# An antibody Fv against a Fur family iron response regulator

The surface covered by this antibody Fv lay on the Fur family iron response transcriptional regulator of Novispirillum itersonii. It ran from a helical patch, where nonpolar side chains sat beside a glutamate, across a polar loop to strands bearing several arginines. Every structure and binding effect described here was predicted by computation rather than measured.

Target sequence: MPLPALPVGQPIAAFLRRHNIKPSRQRLAILKTLQETNGSHITPEAFHRNLTAAGHGLSVGTVYNTLNQLTEAGLLRRLVYQDRHWFSLDPARRLHVFNETSGHLEDIPLPGMADLPTVDSPPGYEVTDVDVFVRVRIRR

Starting design: VH: QVQLVQSGAEVKKPGASVKVSCKASGYIFEEYYIHWVRQAPGQGLEWIGKIFPVPRETHFNQKFEDRATLTVDRSTSTVYMELSSLRSEDTAVYYCAKSSGGGLDYWGQGTTVTVSS VL: DIQMTQSPSSLSASVGDRVTITCRTSGNIYRELAWYQQKPGKAPKLLIYNADSLADAVPSRFSGSGSGTDYTLTISSLQPEDFATYYCQHANNYTSTFGGGTKVEIK

In silico complex, binder last:
């Protein structure tokens, strides 16, 4: 089960307060834009472009700070792959597809996909998380 | 036009510290790692470490972990590499480089650090 | 940590030759490998990333291949501007390592 998703049909302000985030015009704009995002992964640069296209003149720093606040609240999940940071809109997702042709994490269906492997803790260690990255490219 | 401009050459005595700057422009500074790589005279490339500006996240070659420090000034889009307890074998050209995700696609011009008694 | 062994350490070749440089790793690096060209007094230049992807503005005579622990850089027809030193690099989310370099000299 994913962590609590962004609200559908609920006031965004009440949702933010329930997660101990003070509502602001900037944060409301960011959440609205996140709800309208197609795909499960974003980069801050692409997301900032979407905010600007939707008429919101927010700084890149404000976008980063808010995405990090949402991550700390468990509403987003930050991933590091290919020497880059990505934000997942589905905090429970552990299977990721990297398209080598585009250089992006994308929602490409994997035929015959089974459950993720079970990982037992090595002696003396605790497994804190598991992520699987499948790399694909457009066939020639 | 991505640019990484480094501070000028340094001459230091053994035991001192050096702090090299790397000013970035032409891309979204907060979205990419900056790596530090050095090259001693006549030698190959040696990776020192990397920094992600926000949130600040650093990783180091174990060889340098107790002597190297990476910091960032977001307001000037500048990364700093400080190397302490300098020895003569630290004489090298020090480079900063921007990650593209798959490799280091833009490099600074290099900063020569000379450590001599 | 992953150890990178580049071979040969140097080679002599003529314009028009096919040149092959290898990079061998101490463990599987899952094609997380880049190749760089460096000329004297200059910063390195990225040629290949993800083992076989050509970087922007790099001539098509450069190609990369390999998987697991064995990787190669090939220059199909050596040009005068290709006399340089070449480095492989492995990087993951945490650390990076360069190979020792291969100097390509004019015969």
């Amino acid at each position: 089960m994913p962590l609590p998703a962004l609200p559908v049909g609920q006031p965004i302000a009440a949702f933010l307060r329930r997660h101990n985030i003070k509502p602001s015009r900037q944060r409301l704009a960011i959440l609205k834009t996140l709800q309208e995002t197609n795909g499960s992964h974003i980069t801050p640069e692409a997301f900032h472009r979407n905010l600007t296209a939707a008429g919101h003149g927010l700084s890149v720093g404000t976008v980063y700070n808010t995405l990090n606040q949402l991550t700390e609240a468990g509403l987003l999940r930050r991933l590091v792959y290919q020497d880059r940071h990505w934000f997942s809109l589905d905090p429970a997702r552990r299977l990721h597809v990297f398209n080598e042709t585009s250089g992006h994490l994308e929602d490409i269906p994997l035929p015959g996909m089974a459950d993720l492997p079970t990982v037992d803790s090595p002696p003396g260690y605790e497994v804190t998380d598991v992520d699987v990255f499948v790399r694909v490219r457009i066939r020639r | 036009q991505v640019q990484l401009v480094q501070s000028g050459a340094e001459v230091k005595k053994p035991g001192a510290s050096v702090k090299v700057s790397c000013k970035a422009s032409g891309y979204i500074f907060e979205e990419y790692y900056i790596h530090w790589v050095r090259q001693a005279p006549g030698q190959g490339l040696e990776w020192i470490g990397k920094i992600f500006p926000v949130p600040r996240e650093t990783h180091f070659n174990q060889k340098f972990e107790d002597r190297a420090t990476l910091t960032v000034d977001r307001s000037t889009s500048t990364v700093y590499m400080e190397l302490s307890s300098l020895r003569s074998e630290d004489t090298a050209v020090y480079y900063c480089a921007k990650s593209s995700g798959g490799g280091l696609d833009y490099w600074g011009q290099g900063t020569t650090v000379t450590v001599s008694s | 940590d992953i150890q990178m062994t580049q071979s040969p350490s140097s080679l002599s070749a003529s314009v028009g030759d096919r040149v092959t440089i290898t990079c061998r790793t101490s463990g599987n690096i899952y094609r997380e490998l880049a190749w760089y060209q460096q000329k004297p007094g200059k910063a390195p230049k990225l040629l290949i990333y993800n083992a076989d992807s050509l970087a922007d503005a790099v001539p098509s005579r450069f190609s990369g291949s390999g998987s697991g622990t064995d990787y190669t850089l090939t220059i199909s027809s050596l040009q005068p501007e290709d006399f340089a030193t070449y480095y492989c690099q492995h990087a993951n989310n945490y650390t990076s390592t360069f190979g020792g370099g291969t100097k390509v000299e004019i015969k």

Residues were numbered sequentially along each chain, not by an antibody scheme. Heavy-chain CDR-H1 met the target's helical patch at Pro44, Glu45, Val60 and Tyr64, while heavy-chain Tyr33, His35, Lys50 and Ser99 surrounded Asp83 in the target's loop. The light chain reached target Val80, Gln82, Arg135 and Arg137. Each mutant was made from, and compared with, the best design so far, called the working design.

## 1. Heavy-chain E30F

For E30F in CDR-H1, the prediction was that binding held. Glutamate had rested against target Tyr64 and hydrogen-bonded to it through the backbone. Phenylalanine lost that bond but touched target Val60 and Gly61 as well as Tyr64, and light-chain Arg31 gained a salt bridge to target Glu100. The gains and the loss may have cancelled, and the mutation was not kept.

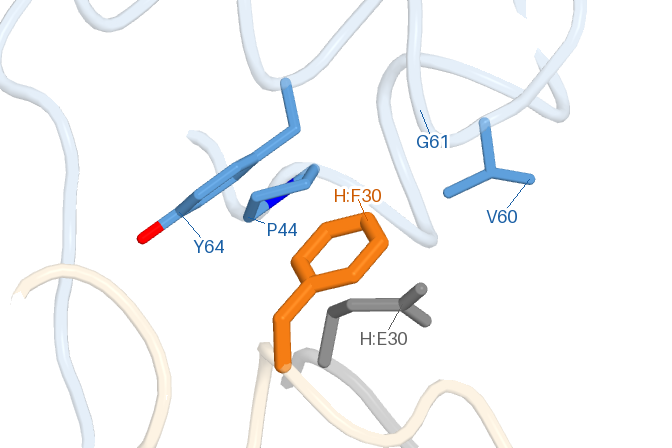
Heavy-chain E30F near target Val60, Gly61 and Tyr64, with the old side chain gray, the new one orange and target residues blue. Each close-up shows one of several predicted models, with close polar atoms joined by dashes; the text goes by what most predictions agree on, which may be fewer bonds.

## 2. Heavy-chain P55I

The P55I mutant, altered in CDR-H2, was predicted to engage the target about as strongly as the working design. Proline had leaned on target Arg78, whereas isoleucine lay against target Tyr64. Light-chain Glu32 also lost its salt bridge to target Arg135. Proline stayed.

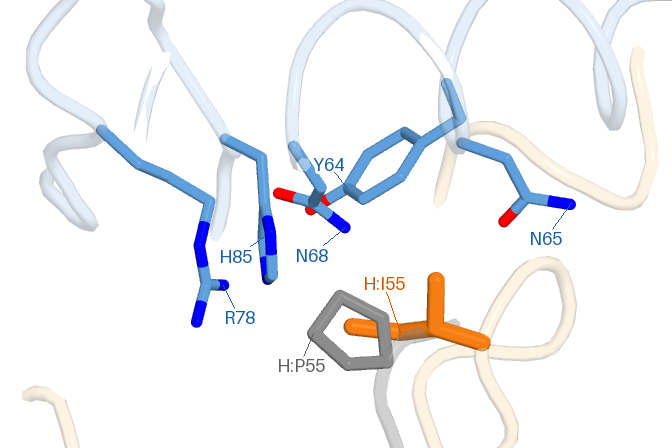
Heavy-chain P55I with target Tyr64, Arg78 and His85.

## 3. Heavy-chain S100L

With S100L in CDR-H3, predicted binding weakened. Both serine and leucine only grazed target Arg84, so the contacts did not explain the decline. A nonpolar side chain may have been a poor neighbour for that charge. The mutation was dropped.

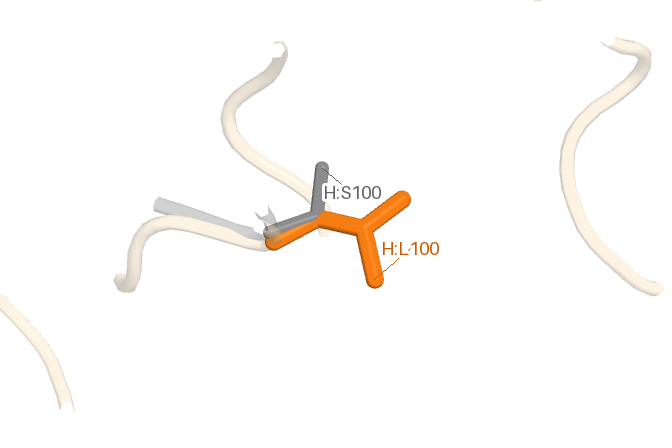
Heavy-chain S100L, with no target residue close enough to draw.

## 4. Heavy-chain G101I

What G101I in CDR-H3 produced was essentially unaltered computed binding. Glycine had scarcely reached the target's loop, while isoleucine settled against target Gln82, Arg84 and Phe98. Hydrogen bonds appeared from heavy-chain Arg74 to target Asn65 and from the heavy-chain Gly102 backbone to target Gln82. Heavy-chain Ser99 moved its bond from the side chain of target Asp83 to the backbone. The added contact brought no clear advantage, and glycine stayed.

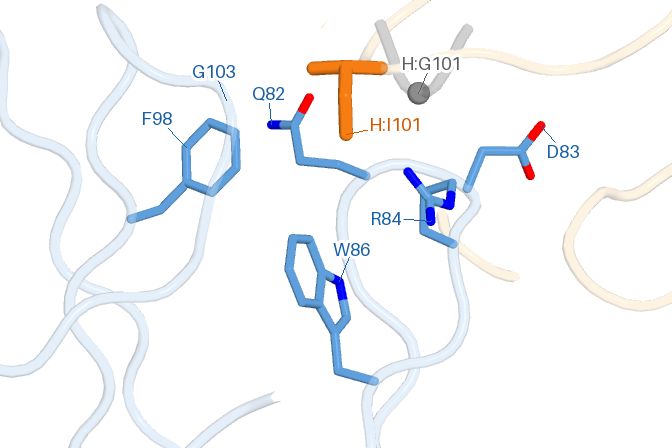
Heavy-chain G101I with target Gln82, Asp83, Arg84 and Phe98.

## 5. Heavy-chain E31L

E31L in CDR-H1 was evaluated for its effect on binding, and the prediction was favorable. Glutamate had formed a salt bridge with target Arg84 and hydrogen bonds with target Thr43, Tyr64 and the Glu45 backbone, but it had also placed its negative charge close to that of Glu45. Leucine gave up those polar links and nestled against target Pro44, Glu45, Val60 and Tyr64.

Elsewhere, light-chain Arg31 paired with target Glu100, light-chain Asn50 bonded to target Arg135, and heavy-chain Ile28 left target Glu45. Relief of charge repulsion and a better nonpolar fit probably outweighed the lost bonds. This mutant became the working design.

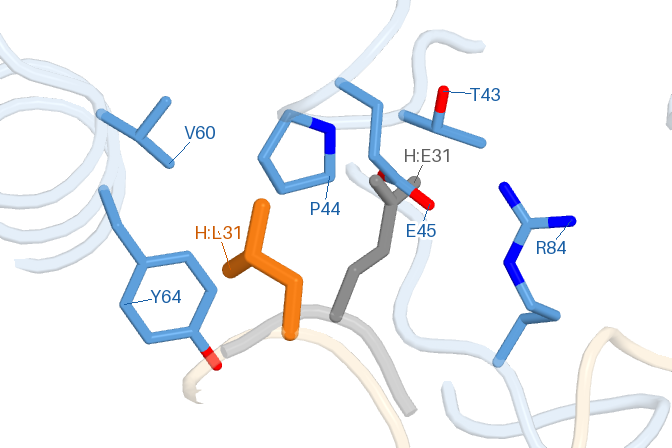
Heavy-chain E31L with target Pro44, Glu45, Val60, Tyr64 and Arg84.

## 6. Heavy-chain V54I

V54I in CDR-H2 was predicted to render the Fv a stronger binder than the working design. Valine had only brushed target Tyr64, and isoleucine, one carbon larger, packed against it. Heavy-chain Ile28 regained target Glu45 and heavy-chain Glu57 formed a salt bridge with target Arg78, although the light-chain contacts gained with E31L disappeared. Better burial of the aromatic ring was a plausible cause, and V54I was carried forward.

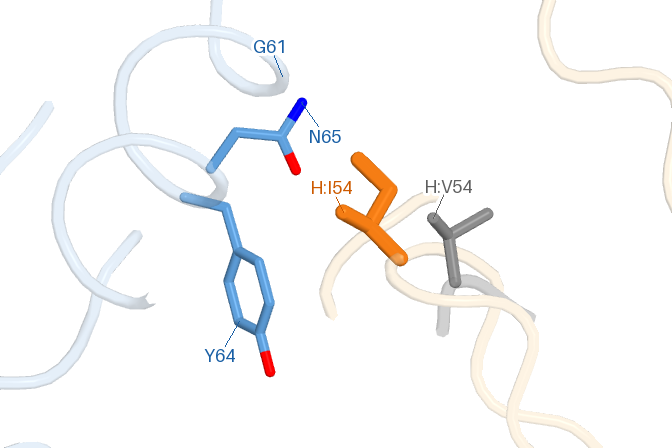
Heavy-chain V54I with target Gly61, Tyr64 and Asn65.

## 7. Light-chain A91S

For A91S in CDR-L3, the computed consequence was that binding held. Neither alanine nor serine kept a steady contact with the target, so the new hydroxyl apparently found no partner there. It was not kept.

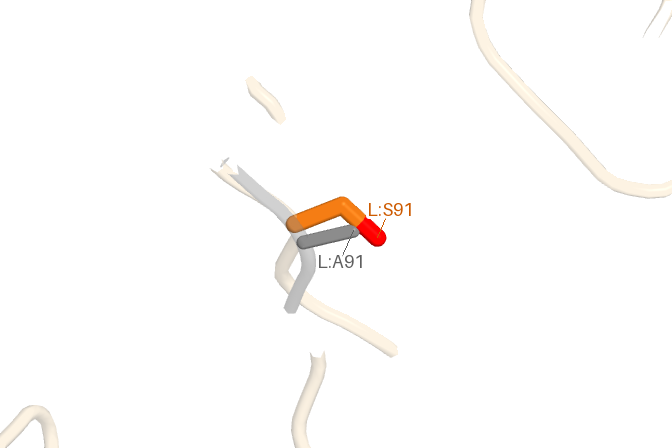
Light-chain A91S, with no target residue near enough to show.

## 8. Heavy-chain P55I, S100D and G101I

The mutant combining P55I, S100D and G101I was predicted to engage the target more strongly than the working design. In CDR-H2, heavy-chain Ile55 lay on target Tyr64, as proline by then did too. In CDR-H3, heavy-chain Asp100 turned serine's glancing contact with target Arg84 into a salt bridge. Heavy-chain Ile101 pressed against target Gln82 and Phe98, where glycine had offered little. The heavy-chain Gly102 backbone bonded to target Gln82, while heavy-chain Glu57 lost its bridge to target Arg78.

Charge pairing with Arg84 would explain why aspartate could suit a position where leucine had not. However, S100D was not tested alone, and the isoleucines had been neutral only singly in an earlier design, so no one mutation could be credited. All three entered the working design.

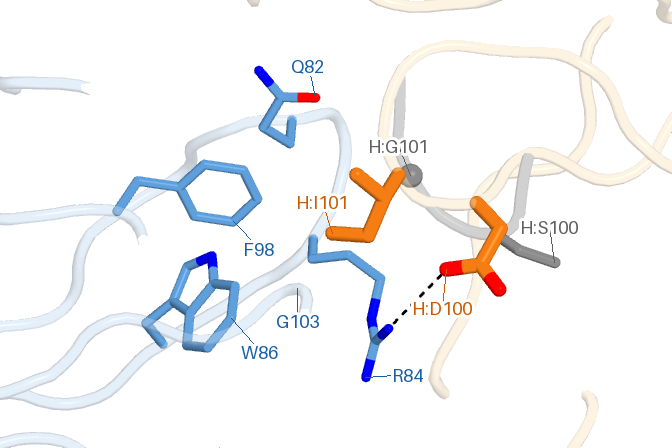
Heavy-chain G101I and S100D with target Gln82, Arg84 and Phe98.

## 9. Heavy-chain Y33K, H35N and S99Y

With Y33K and H35N in CDR-H1 and S99Y in CDR-H3, predicted binding weakened sharply. Heavy-chain Lys33 gained a salt bridge to target Asp83 but lost tyrosine's packing and hydrogen bond with target His85. Heavy-chain Asn35 lost histidine's bond to Asp83 and made no steady contact. Heavy-chain Tyr99 still touched Asp83 but bonded to the target's Gln82 backbone instead.

Some contacts formed elsewhere, but heavy-chain Ile28, Tyr32 and Phe52 lost their packing on target Glu45, Arg84 and Tyr64, respectively. Disruption of the network around Asp83 was the likely cause, though no single mutation could be blamed. The set was discarded.

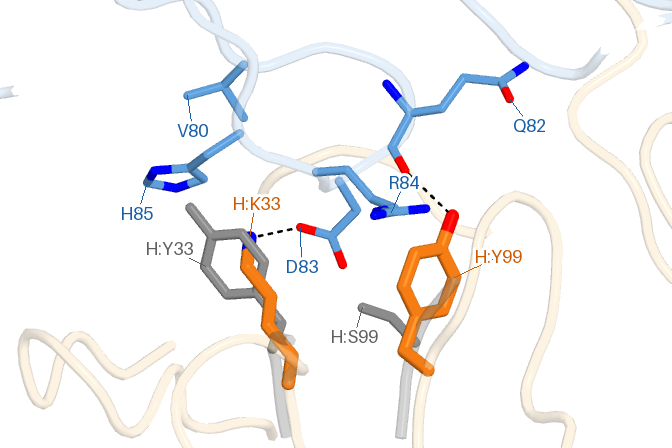
Heavy-chain Y33K and S99Y with target Gln82, Asp83 and His85.

## 10. Heavy-chain E30D with light-chain E32N and A91S

What E30D, E32N and A91S together produced was little change in modelled binding. Heavy-chain Asp30 skimmed target Val60, as glutamate had, and light-chain position 91 still lacked a steady contact. In CDR-L1, light-chain Asn32 hydrogen-bonded to target Arg135, which glutamate by then only grazed. Heavy-chain Leu31 also regained contact with target Tyr64. None of the mutations was kept.

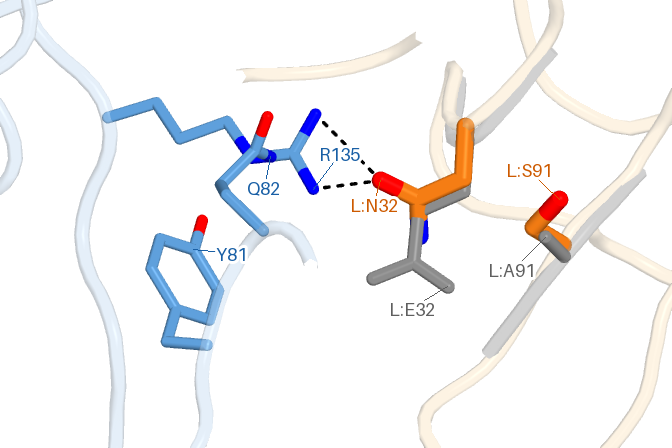
Light-chain E32N and A91S with target Tyr81, Gln82 and Arg135.

## 11. Light-chain Y30M

Y30M in CDR-L1 was assessed for its effect on binding, and the prediction was neutral. Both residues bonded to target Arg135 through the backbone, which probably made the side chain unimportant. Tyrosine stayed.

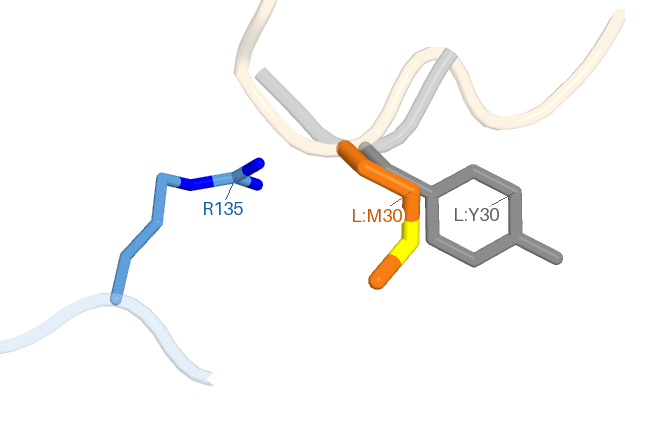
Light-chain Y30M with target Arg135.

## 12. Heavy-chain E30D

E30D alone was expected to leave the Fv about as strong a binder as the working design. Shortening this CDR-H1 side chain preserved both its charge and its faint contact with target Val60. It was not carried forward.

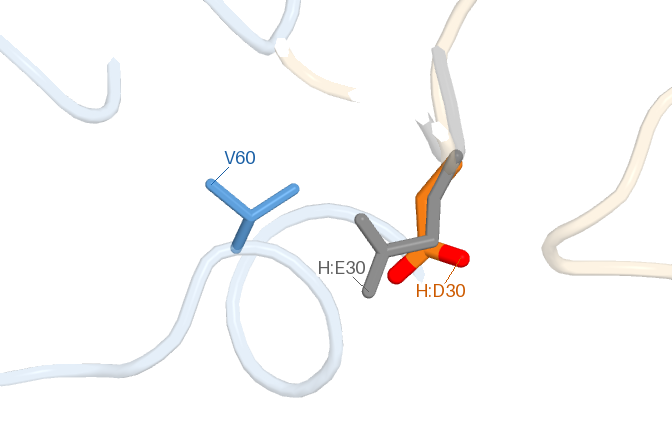
Heavy-chain E30D with target Val60.

## 13. Heavy-chain S99D

For S99D in CDR-H3, the prediction was that binding worsened greatly. Serine had packed against target Asp83 and hydrogen-bonded to it. The mutant could not be placed reliably on the target, so its contacts were unknown. Aspartate presumably replaced a small hydrogen-bond donor with a charge that repelled Asp83. Serine stayed.

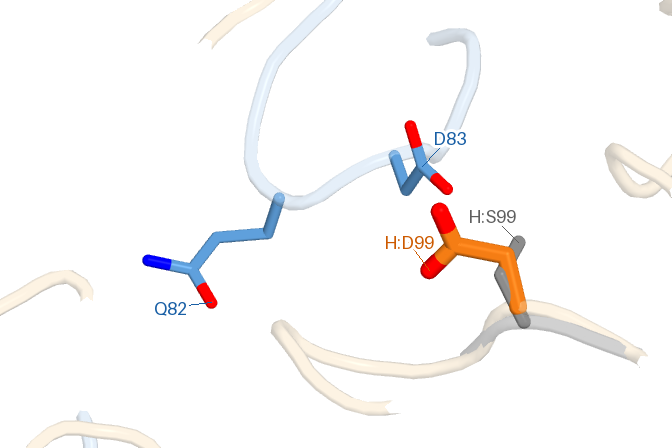
Heavy-chain S99D laid onto the earlier design's pose, with target Gln82 and Asp83.

## 14. Light-chain E32N

The E32N mutant was predicted to engage the target about as strongly as the working design. Asparagine in CDR-L1 again replaced slight contacts with target Tyr81 and Arg135 by a hydrogen bond to Arg135. That bond may only have compensated for the lost charge attraction. The mutation was not kept.

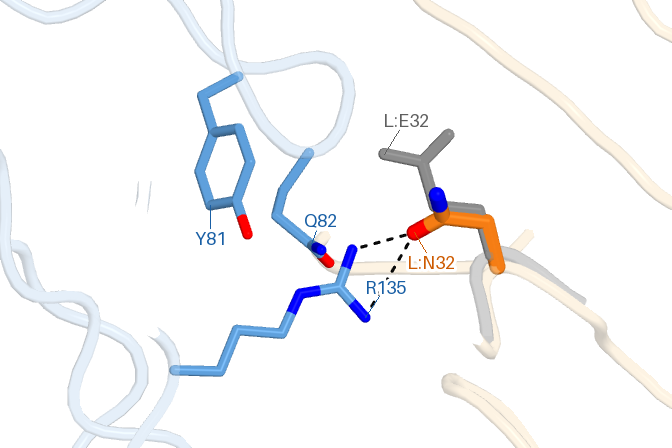
Light-chain E32N with target Tyr81, Gln82 and Arg135.

## 15. Light-chain A91S

With A91S, now tried alone on the newer working design, predicted binding held steady. Neither residue at this CDR-L3 position made lasting contact with the target, and alanine stayed.

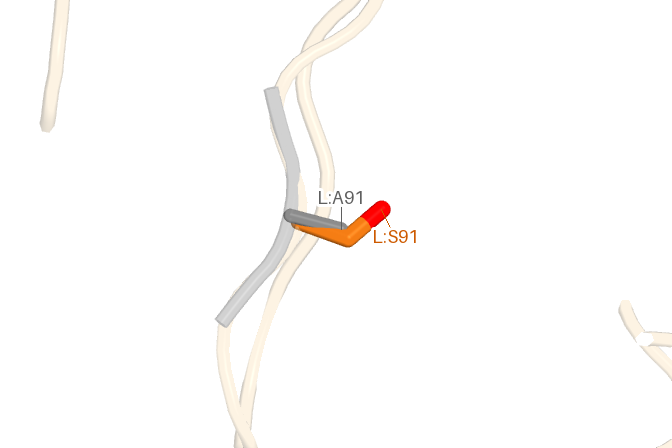
Light-chain A91S, with no target residue within drawing distance.

## The final design

The best design overall was mutant 8, which carried heavy-chain E31L, V54I, P55I, S100D and G101I with an unchanged light chain. Its predicted binding was far better than that of the starting design, and its interface was modelled with confidence.

Final sequence: VH: QVQLVQSGAEVKKPGASVKVSCKASGYIFELYYIHWVRQAPGQGLEWIGKIFPIIRETHFNQKFEDRATLTVDRSTSTVYMELSSLRSEDTAVYYCAKSDIGGLDYWGQGTTVTVSS VL: DIQMTQSPSSLSASVGDRVTITCRTSGNIYRELAWYQQKPGKAPKLLIYNADSLADAVPSRFSGSGSGTDYTLTISSLQPEDFATYYCQHANNYTSTFGGGTKVEIK

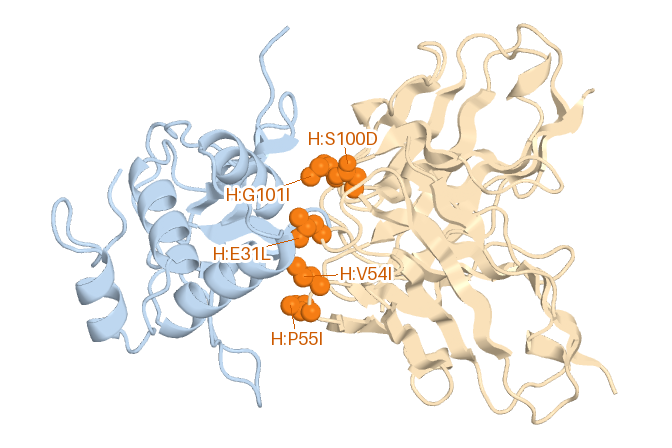
The whole final complex, with the target pale blue, the binder pale orange and side chains that differ from the start as orange spheres.

## What this target wanted from a binder

Over the target's Pro44, Val60 and Tyr64, the predictions favored nonpolar side chains: leucine at heavy-chain position 31 and isoleucine at 54. They also favored, as a group, heavy-chain Ile55 on target Tyr64, heavy-chain Asp100 opposite target Arg84, and heavy-chain Ile101 against target Gln82 and Phe98.

Around target Asp83 and His85, they favored keeping heavy-chain Tyr33, His35 and especially the small hydroxyl-bearing Ser99. Heavy-chain Lys50 and light-chain Asp52 supplied salt bridges to target Asp83 and Arg137, respectively, but were never varied. The mutations tried at heavy-chain position 30 and light-chain positions 30, 32 and 91 made little difference.

The predictions argued against an acid at heavy-chain position 31 or 99, where it faced a target acid, against leucine at heavy-chain position 100, and against replacing the hydrogen-bonding residues around target Asp83 all at once.